# A minibinder for a DUF222 domain-containing protein from Schaalia

Our target has this sequence: MTPQEAAVVLGKCAAYDNRRPDPATTAAWAEALDPNLTLADALAIVRDHYAESRDWIMPADINHRSRDIRRQRIKNALDNQTLTPDGLGDEPHLEIAWKKALMQGLGDGLDLDAASSAAWRAIGRTPPPELETHHHDIRPQLRKA

Our starting binder is: MSEEELEAKLDRAWDRFNPIYLRAKESGNWDLLESPEAREAFEEFMETLMQLVALQERKERER

A model of the two together, with the target as the first chain:
Amino acid sequence: MTPQEAAVVLGKCAAYDNRRPDPATTAAWAEALDPNLTLADALAIVRDHYAESRDWIMPADINHRSRDIRRQRIKNALDNQTLTPDGLGDEPHLEIAWKKALMQGLGDGLDLDAASSAAWRAIGRTPPPELETHHHDIRPQLRKA
Amino acid sequence: MSEEELEAKLDRAWDRFNPIYLRAKESGNWDLLESPEAREAFEEFMETLMQLVALQERKERER
Repeated sequence: MTPQEAAVVLGKCAAYDNRRPDPATTAAWAEALDPNLTLADALAIVRDHYAESRDWIMPADINHRSRDIRRQRIKNALDNQTLTPDGLGDEPHLEIAWKKALMQGLGDGLDLDAASSAAWRAIGRTPPPELETHHHDIRPQLRKA
Repeated sequence: MSEEELEAKLDRAWDRFNPIYLRAKESGNWDLLESPEAREAFEEFMETLMQLVALQERKERER
């Protein structure tokens, strides 16, 4: 998280708990907040925390909630499926990069189509035409009917 | 003050603070953040942020 974003998160906390953020605390929070934490998620976590608790929120609380939220998004979007990108079988470094970018996008809250599109853009490629699913969905056969 | 004017003020206050933050981080000299210059810039950023949040909340209530 950037120091500017950390300062915004601290400003949000101050609206609930009246803490007085200072430059040193902002620098510490920028270092402590998870690199994968989005500003939108951080602000929502702070709001939801103070809806249910009087405890002072700390970076560990935010990071823990962020990891749970991101895991749940990925689980919900994949629904126990494993996706493999078509056309990268001969390029395992791009396949790994594609999967990493897919998980990043899903964790960030993109739906599966948006996260897939972002993953292809991240490796500088376009997807091959989609003719069937990678998890052996029966829907291609239904479409022929 | 308009939301656009507050956002511009917020950006200017950050532009004053950020060079001091980067110098402290790169040098490892975190005492630079205790300087009056750093504190003043950061305080302006926070005050502007709180004004912006308050304006946005009022606009939501008036919808």

Every structure and binding effect here is a computational prediction, and none comes from an experiment.

## The binder's first and third helices

We begin with three binder replacements: Leu10 to Lys, Asp11 to Asn and Met50 to Phe. According to the prediction, this variant binds better than the starting design, so it becomes our baseline. Where Met50 lay against the target's Ala15, the new ring rests on Gly11, whose lack of a side chain may leave it room. Binder Lys10 and Asn11 only graze the target's Gln4. We can't credit any single replacement.

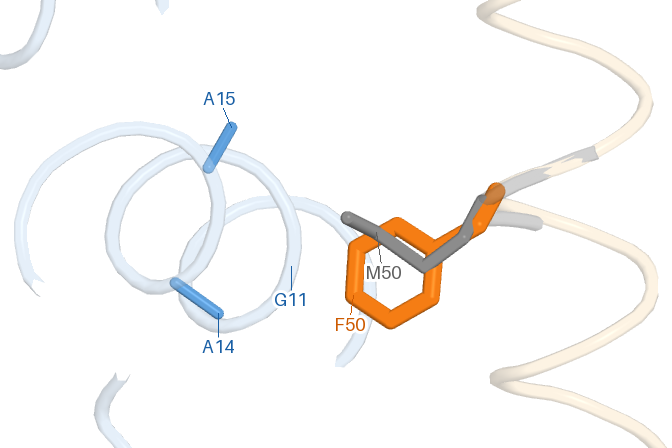
Met50 to Phe near target Gly11, Ala14 and Ala15, with the old side chain gray, the new one orange and target residues blue. Here and below, any dashes link polar atoms that lie close in one sampled model; only those that persist from model to model count as bonds in the text.

Next comes Met46 to Phe, in the binder's third helix. For binding, this presumably makes it far inferior to the baseline. The methionine lay against target Ala7 and Pro21, and the variant has no reliable pose. Perhaps a rigid ring doesn't fit among these neighbors.

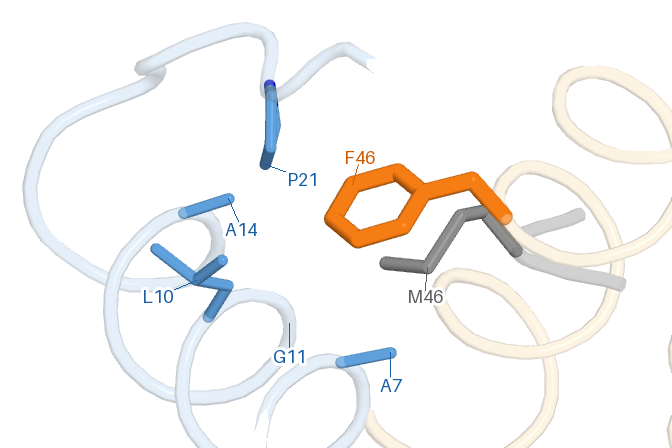
Met46 to Phe, with target Ala7, Leu10, Gly11, Ala14 and Pro21.

Now take binder Phe17 to Met, Phe42 to Leu and Phe45 to Trp together. Predicted engagement with the target drops sharply. These rings covered target Pro23, the stretch around Asp22, and Gln4 and Ala7, respectively. With no trustworthy pose, we can't apportion the loss.

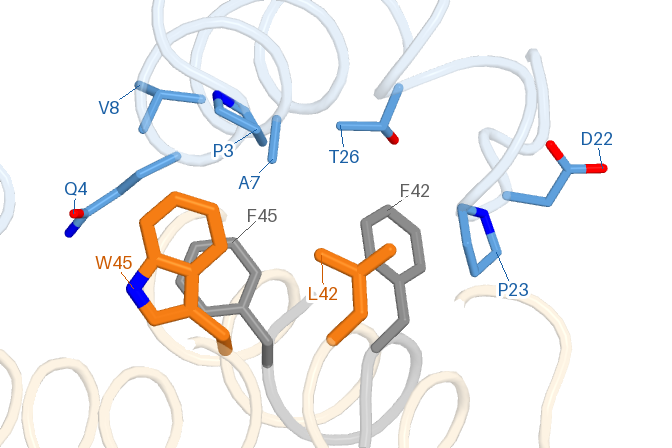
Phe42 to Leu and Phe45 to Trp, with target Gln4, Ala7, Asp22, Pro23 and Thr26.

With only binder Phe45 to Met, the interface is plausibly much less stable. The ring sat against target Gln4 and Ala7, and now the binder can't be placed with confidence. Hydrophobic character alone may not be enough here.

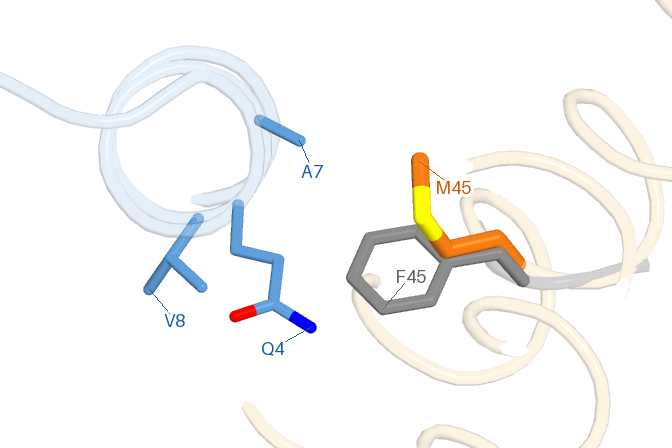
Phe45 to Met, with target Gln4, Ala7 and Val8.

## Around the target's Pro23

In the binder's second helix we have Leu33 to Thr. In the model, this seems to hurt badly. Threonine still meets target Pro23, and binder Trp30 gains target Ala24, but binder Phe42 loses target Thr26. A shorter, more polar side chain may support this patch poorly.

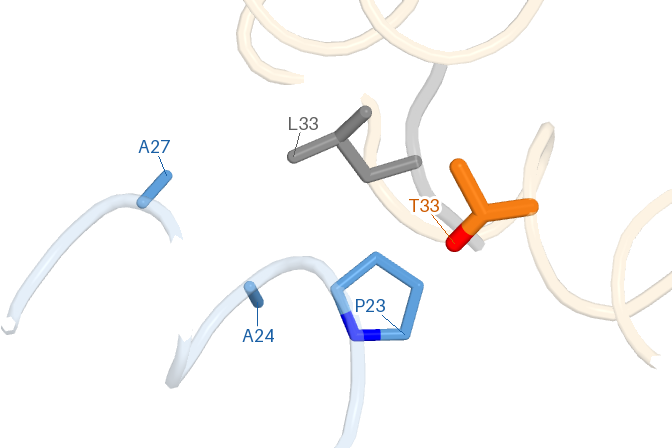
Leu33 to Thr, with target Pro23, Ala24 and Ala27.

For binder Phe42 to His, the expected affinity improves, and we carry the replacement forward. Histidine gives up target Ala7 and Pro21, keeps Asp22, Pro23 and Thr26, and adds a hydrogen bond to Thr26. A smaller, polar ring probably suits a spot that offers a hydroxyl group. Elsewhere, binder Trp14 reaches target Ala7, binder Met46 reaches target Leu10, and binder Glu57 forms a salt bridge with target Lys12.

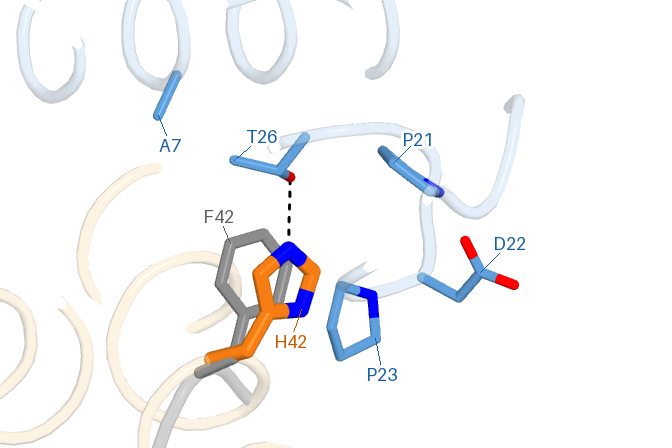
Phe42 to His, with target Ala7, Pro21, Asp22, Pro23 and Thr26.

## Facing the target's Gln4 and Thr26

We turn to Trp14 to His, in the binder's first helix. This variant is predicted to bind far worse than the baseline. Tryptophan spanned target Pro3, Gln4 and Ala7, whereas histidine meets only Gln4, albeit with a hydrogen bond. Binder Met46 also loses its packing, and the Glu57 salt bridge goes. The new bond apparently can't make up for a broad nonpolar surface.

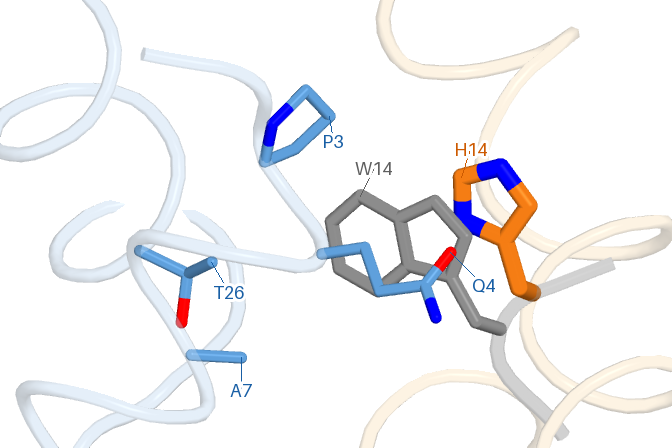
Trp14 to His, with target Pro3, Gln4, Ala7 and Thr26.

What about binder His42 to Thr? As a binder, this variant is presumably much inferior to the baseline, and no dependable pose emerges. Threonine can hydrogen-bond too, but may be too short to reach target Thr26 while covering Asp22 and Pro23 as the ring did.

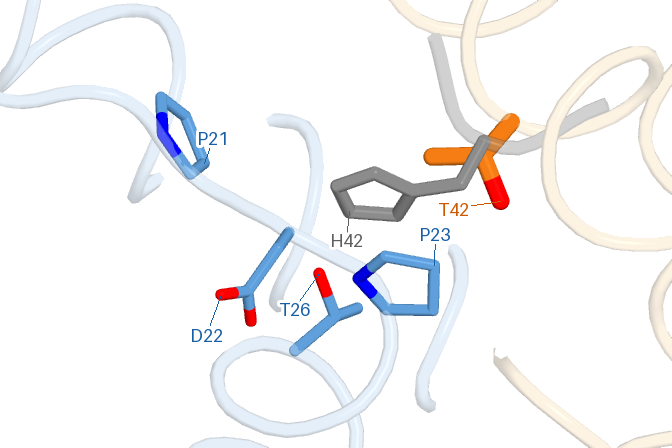
His42 to Thr, with target Pro21, Asp22, Pro23 and Thr26.

With binder Phe45 to Leu, computed engagement is greatly reduced. Leucine loses target Gln4 and only brushes Ala7. Binder Leu49 picks up that alanine, but binder Trp14 lets it go. As with methionine, the flat ring seems to be missed.

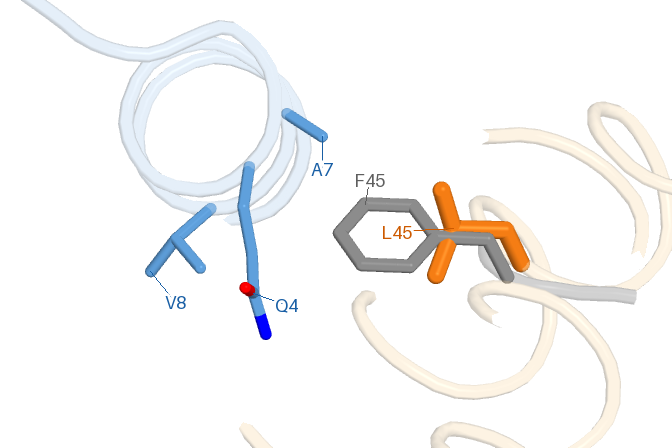
Phe45 to Leu, with target Gln4, Ala7 and Val8.

The next variant combines His42 to Met, Phe45 to Gln and Val53 to Tyr in the binder's third helix. Its interface is plausibly far less stable, with no convincing pose. Valine only skimmed target Lys12 and Ala15, so removing the rings that faced Thr26 and Ala7 is the likelier cause, though this variant can't settle that.

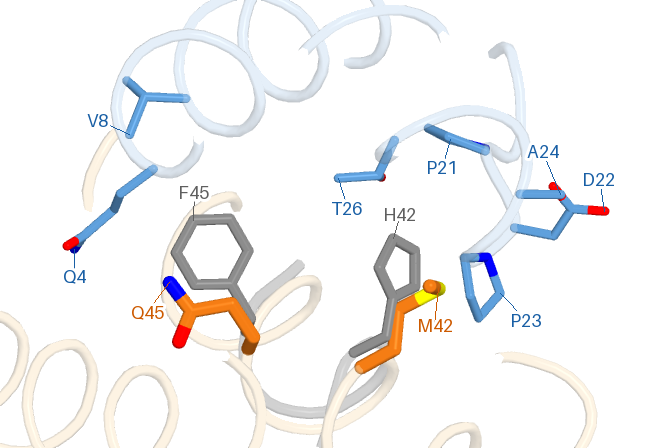
His42 to Met and Phe45 to Gln, laid onto the baseline's pose, with target Gln4, Val8, Pro21, Asp22, Pro23 and Thr26.

In the binder's first helix, consider Lys10 to Ile, Asn11 to Gln and Trp14 to His. Together they seem to hurt predicted binding considerably. Position 10 stays marginal, position 11 loses the hydrogen bond to target Gln4 that asparagine makes in this baseline, and His14 again misses target Pro3 and Ala7. That last replacement was costly alone and could account for the result.

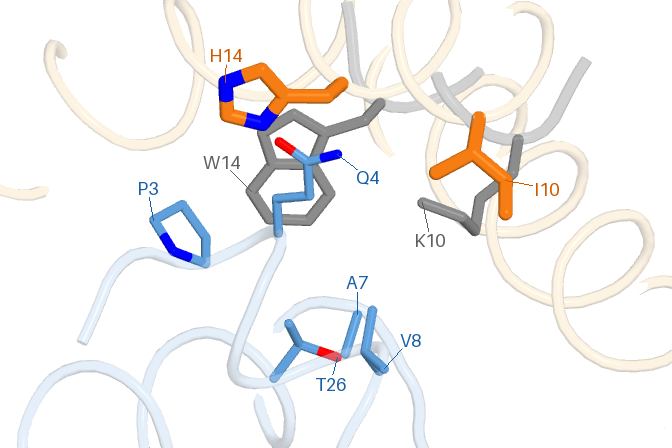
Trp14 to His and Lys10 to Ile, with target Pro3, Gln4, Ala7, Val8 and Thr26.

For binder Ala38 to Thr, the expected affinity hardly departs from the baseline, which stays. A glancing touch on target Pro23 becomes real packing, while binder Phe17 gains target Thr26 and binder Trp30 gains target Glu31. The contacts don't explain why this brings no benefit.

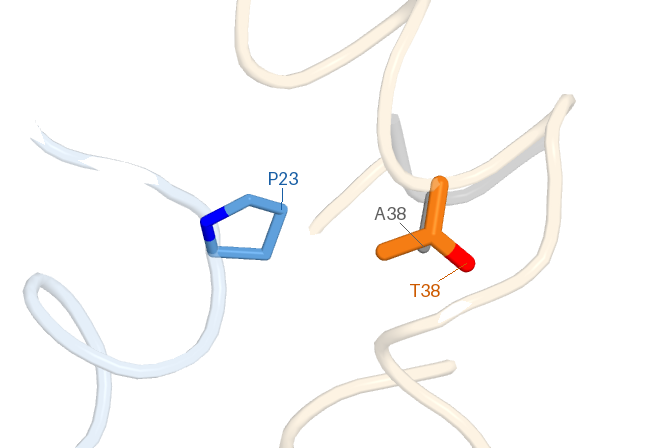
Ala38 to Thr, with target Pro23.

Now binder Phe45 to Trp, by itself. The prediction has it binding far worse than the baseline. The larger ring keeps target Gln4 and Ala7 and adds Pro3 and Thr26, yet binder Trp14 loses Ala7. The two tryptophans may compete for space. Together with methionine and leucine, this suggests a site that needs phenylalanine's particular size and shape.

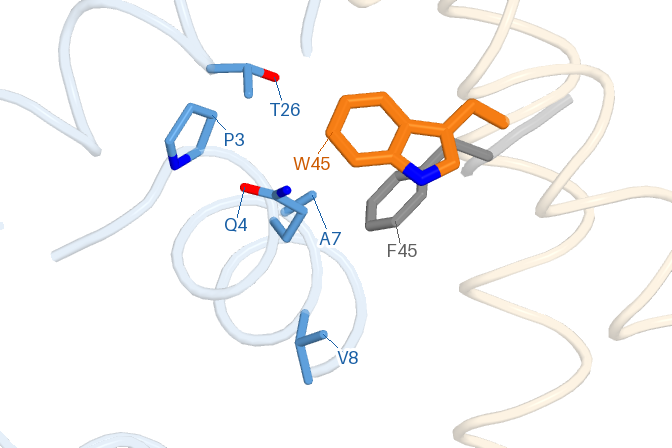
Phe45 to Trp, with target Pro3, Gln4, Ala7, Val8 and Thr26.

## From the rim to the target's Gly11

Here the binder replacements are Asn11 to Gln, Leu33 to Phe and Phe50 to Tyr. They presumably leave binding on par with the baseline, and we don't keep them. Gln11 preserves the hydrogen bond to target Gln4. Phe33 extends from target Pro23 onto Ala24 and Ala27, and Tyr50 lies on target Gly11 and Ala14, where the baseline's ring met Ala15. The set looks tolerated, although opposing effects could cancel.

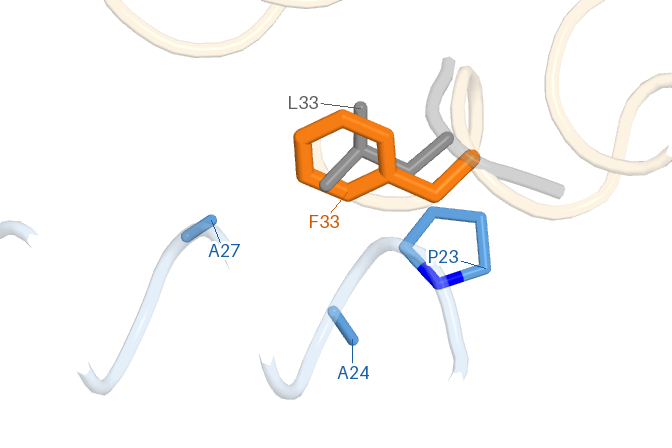
Leu33 to Phe, with target Pro23, Ala24 and Ala27.

With binder Lys25 to Met, modelled engagement falls steeply. Lysine lay against target Glu31 and formed a salt bridge with it. Methionine, similarly long but uncharged, makes no lasting contact, and binder Trp14 slips off target Ala7. The positive charge probably anchors this edge.

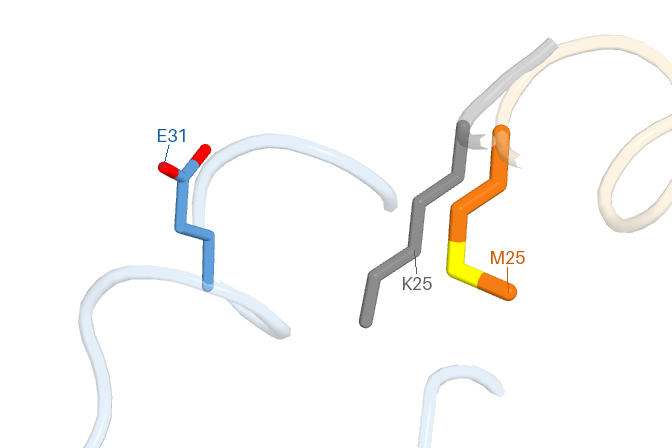
Lys25 to Met, with target Glu31.

We return to binder Met46 to Phe, on the current baseline. The interface is plausibly more stable, and this variant becomes the baseline. Methionine met target Leu10 and Pro21, and the ring also covers Ala7 and Gly11. Binder His42 gains target Pro21 and a hydrogen bond to the backbone of Asp22.

Why did the same replacement fare so badly before? The two backgrounds differ only at binder position 42. Phe42 also occupied target Ala7 and Pro21, so the smaller histidine may have made room for the neighboring ring.

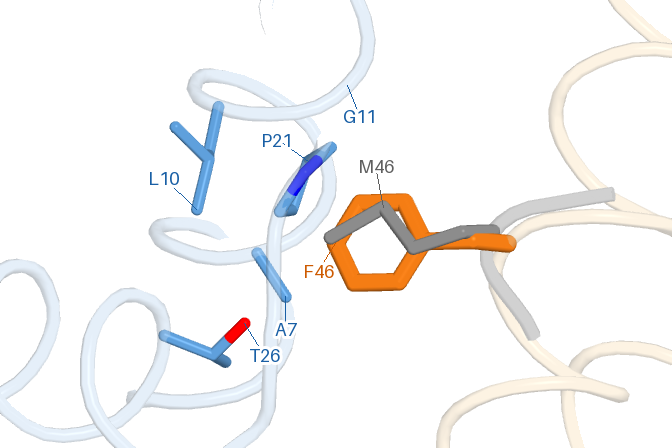
Met46 to Phe, with target Ala7, Leu10, Gly11, Pro21 and Thr26.

Then there are binder Arg23 to Glu, Glu26 to Arg and Glu34 to Asp. In the model they seem to do essentially nothing, and the baseline stands. None of these positions holds a contact with the target before or after, which probably explains why even charge reversals go unnoticed.

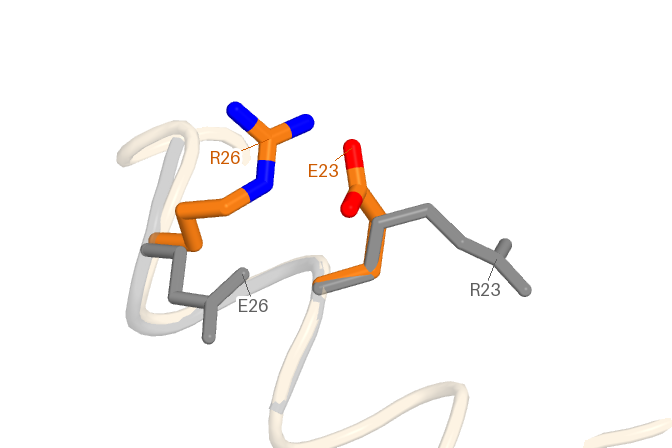
Arg23 to Glu and Glu26 to Arg, with no target residue close enough to draw.

## What the target wants

The best design carries Leu10 to Lys, Asp11 to Asn, Phe42 to His, Met46 to Phe and Met50 to Phe. It is predicted to bind far better than the starting design, with a confidently modelled interface.

Its sequence is: MSEEELEAKKNRAWDRFNPIYLRAKESGNWDLLESPEAREAHEEFFETLFQLVALQERKERER

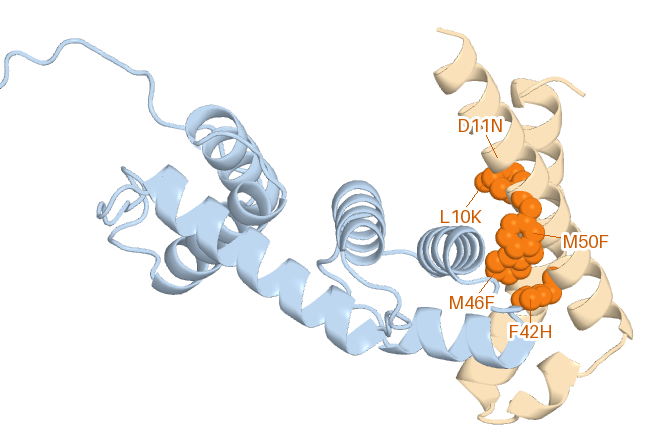
The whole final complex, with the target pale blue, the binder pale orange and side chains that differ from the start as orange spheres.

The predictions favor well-fitted rings over the target's small helical residues. On the binder, that means Trp14 across target Pro3, Gln4 and Ala7, Phe45 on Gln4 and Ala7, and Phe46 over Ala7, Leu10, Gly11 and Pro21. Binder Phe50 and Leu49 extend this surface, and Phe17, Tyr21 and a sizeable hydrophobic residue at position 33 cover target Pro23 and Ala27, though only position 33 among these was changed alone.

They also favor polar groups with specific partners: binder His42 for target Thr26 and the Asp22 backbone, and a positive charge at binder position 25 for target Glu31. An amide at binder position 11 can hydrogen-bond to target Gln4, but its own worth is untested.

They argue against shrinking binder positions 14 or 33, replacing Phe45, putting threonine at 42, neutralizing Lys25, or placing phenylalanine at both 42 and 46. Added contact is favored only where the neighbors appear to leave room for it.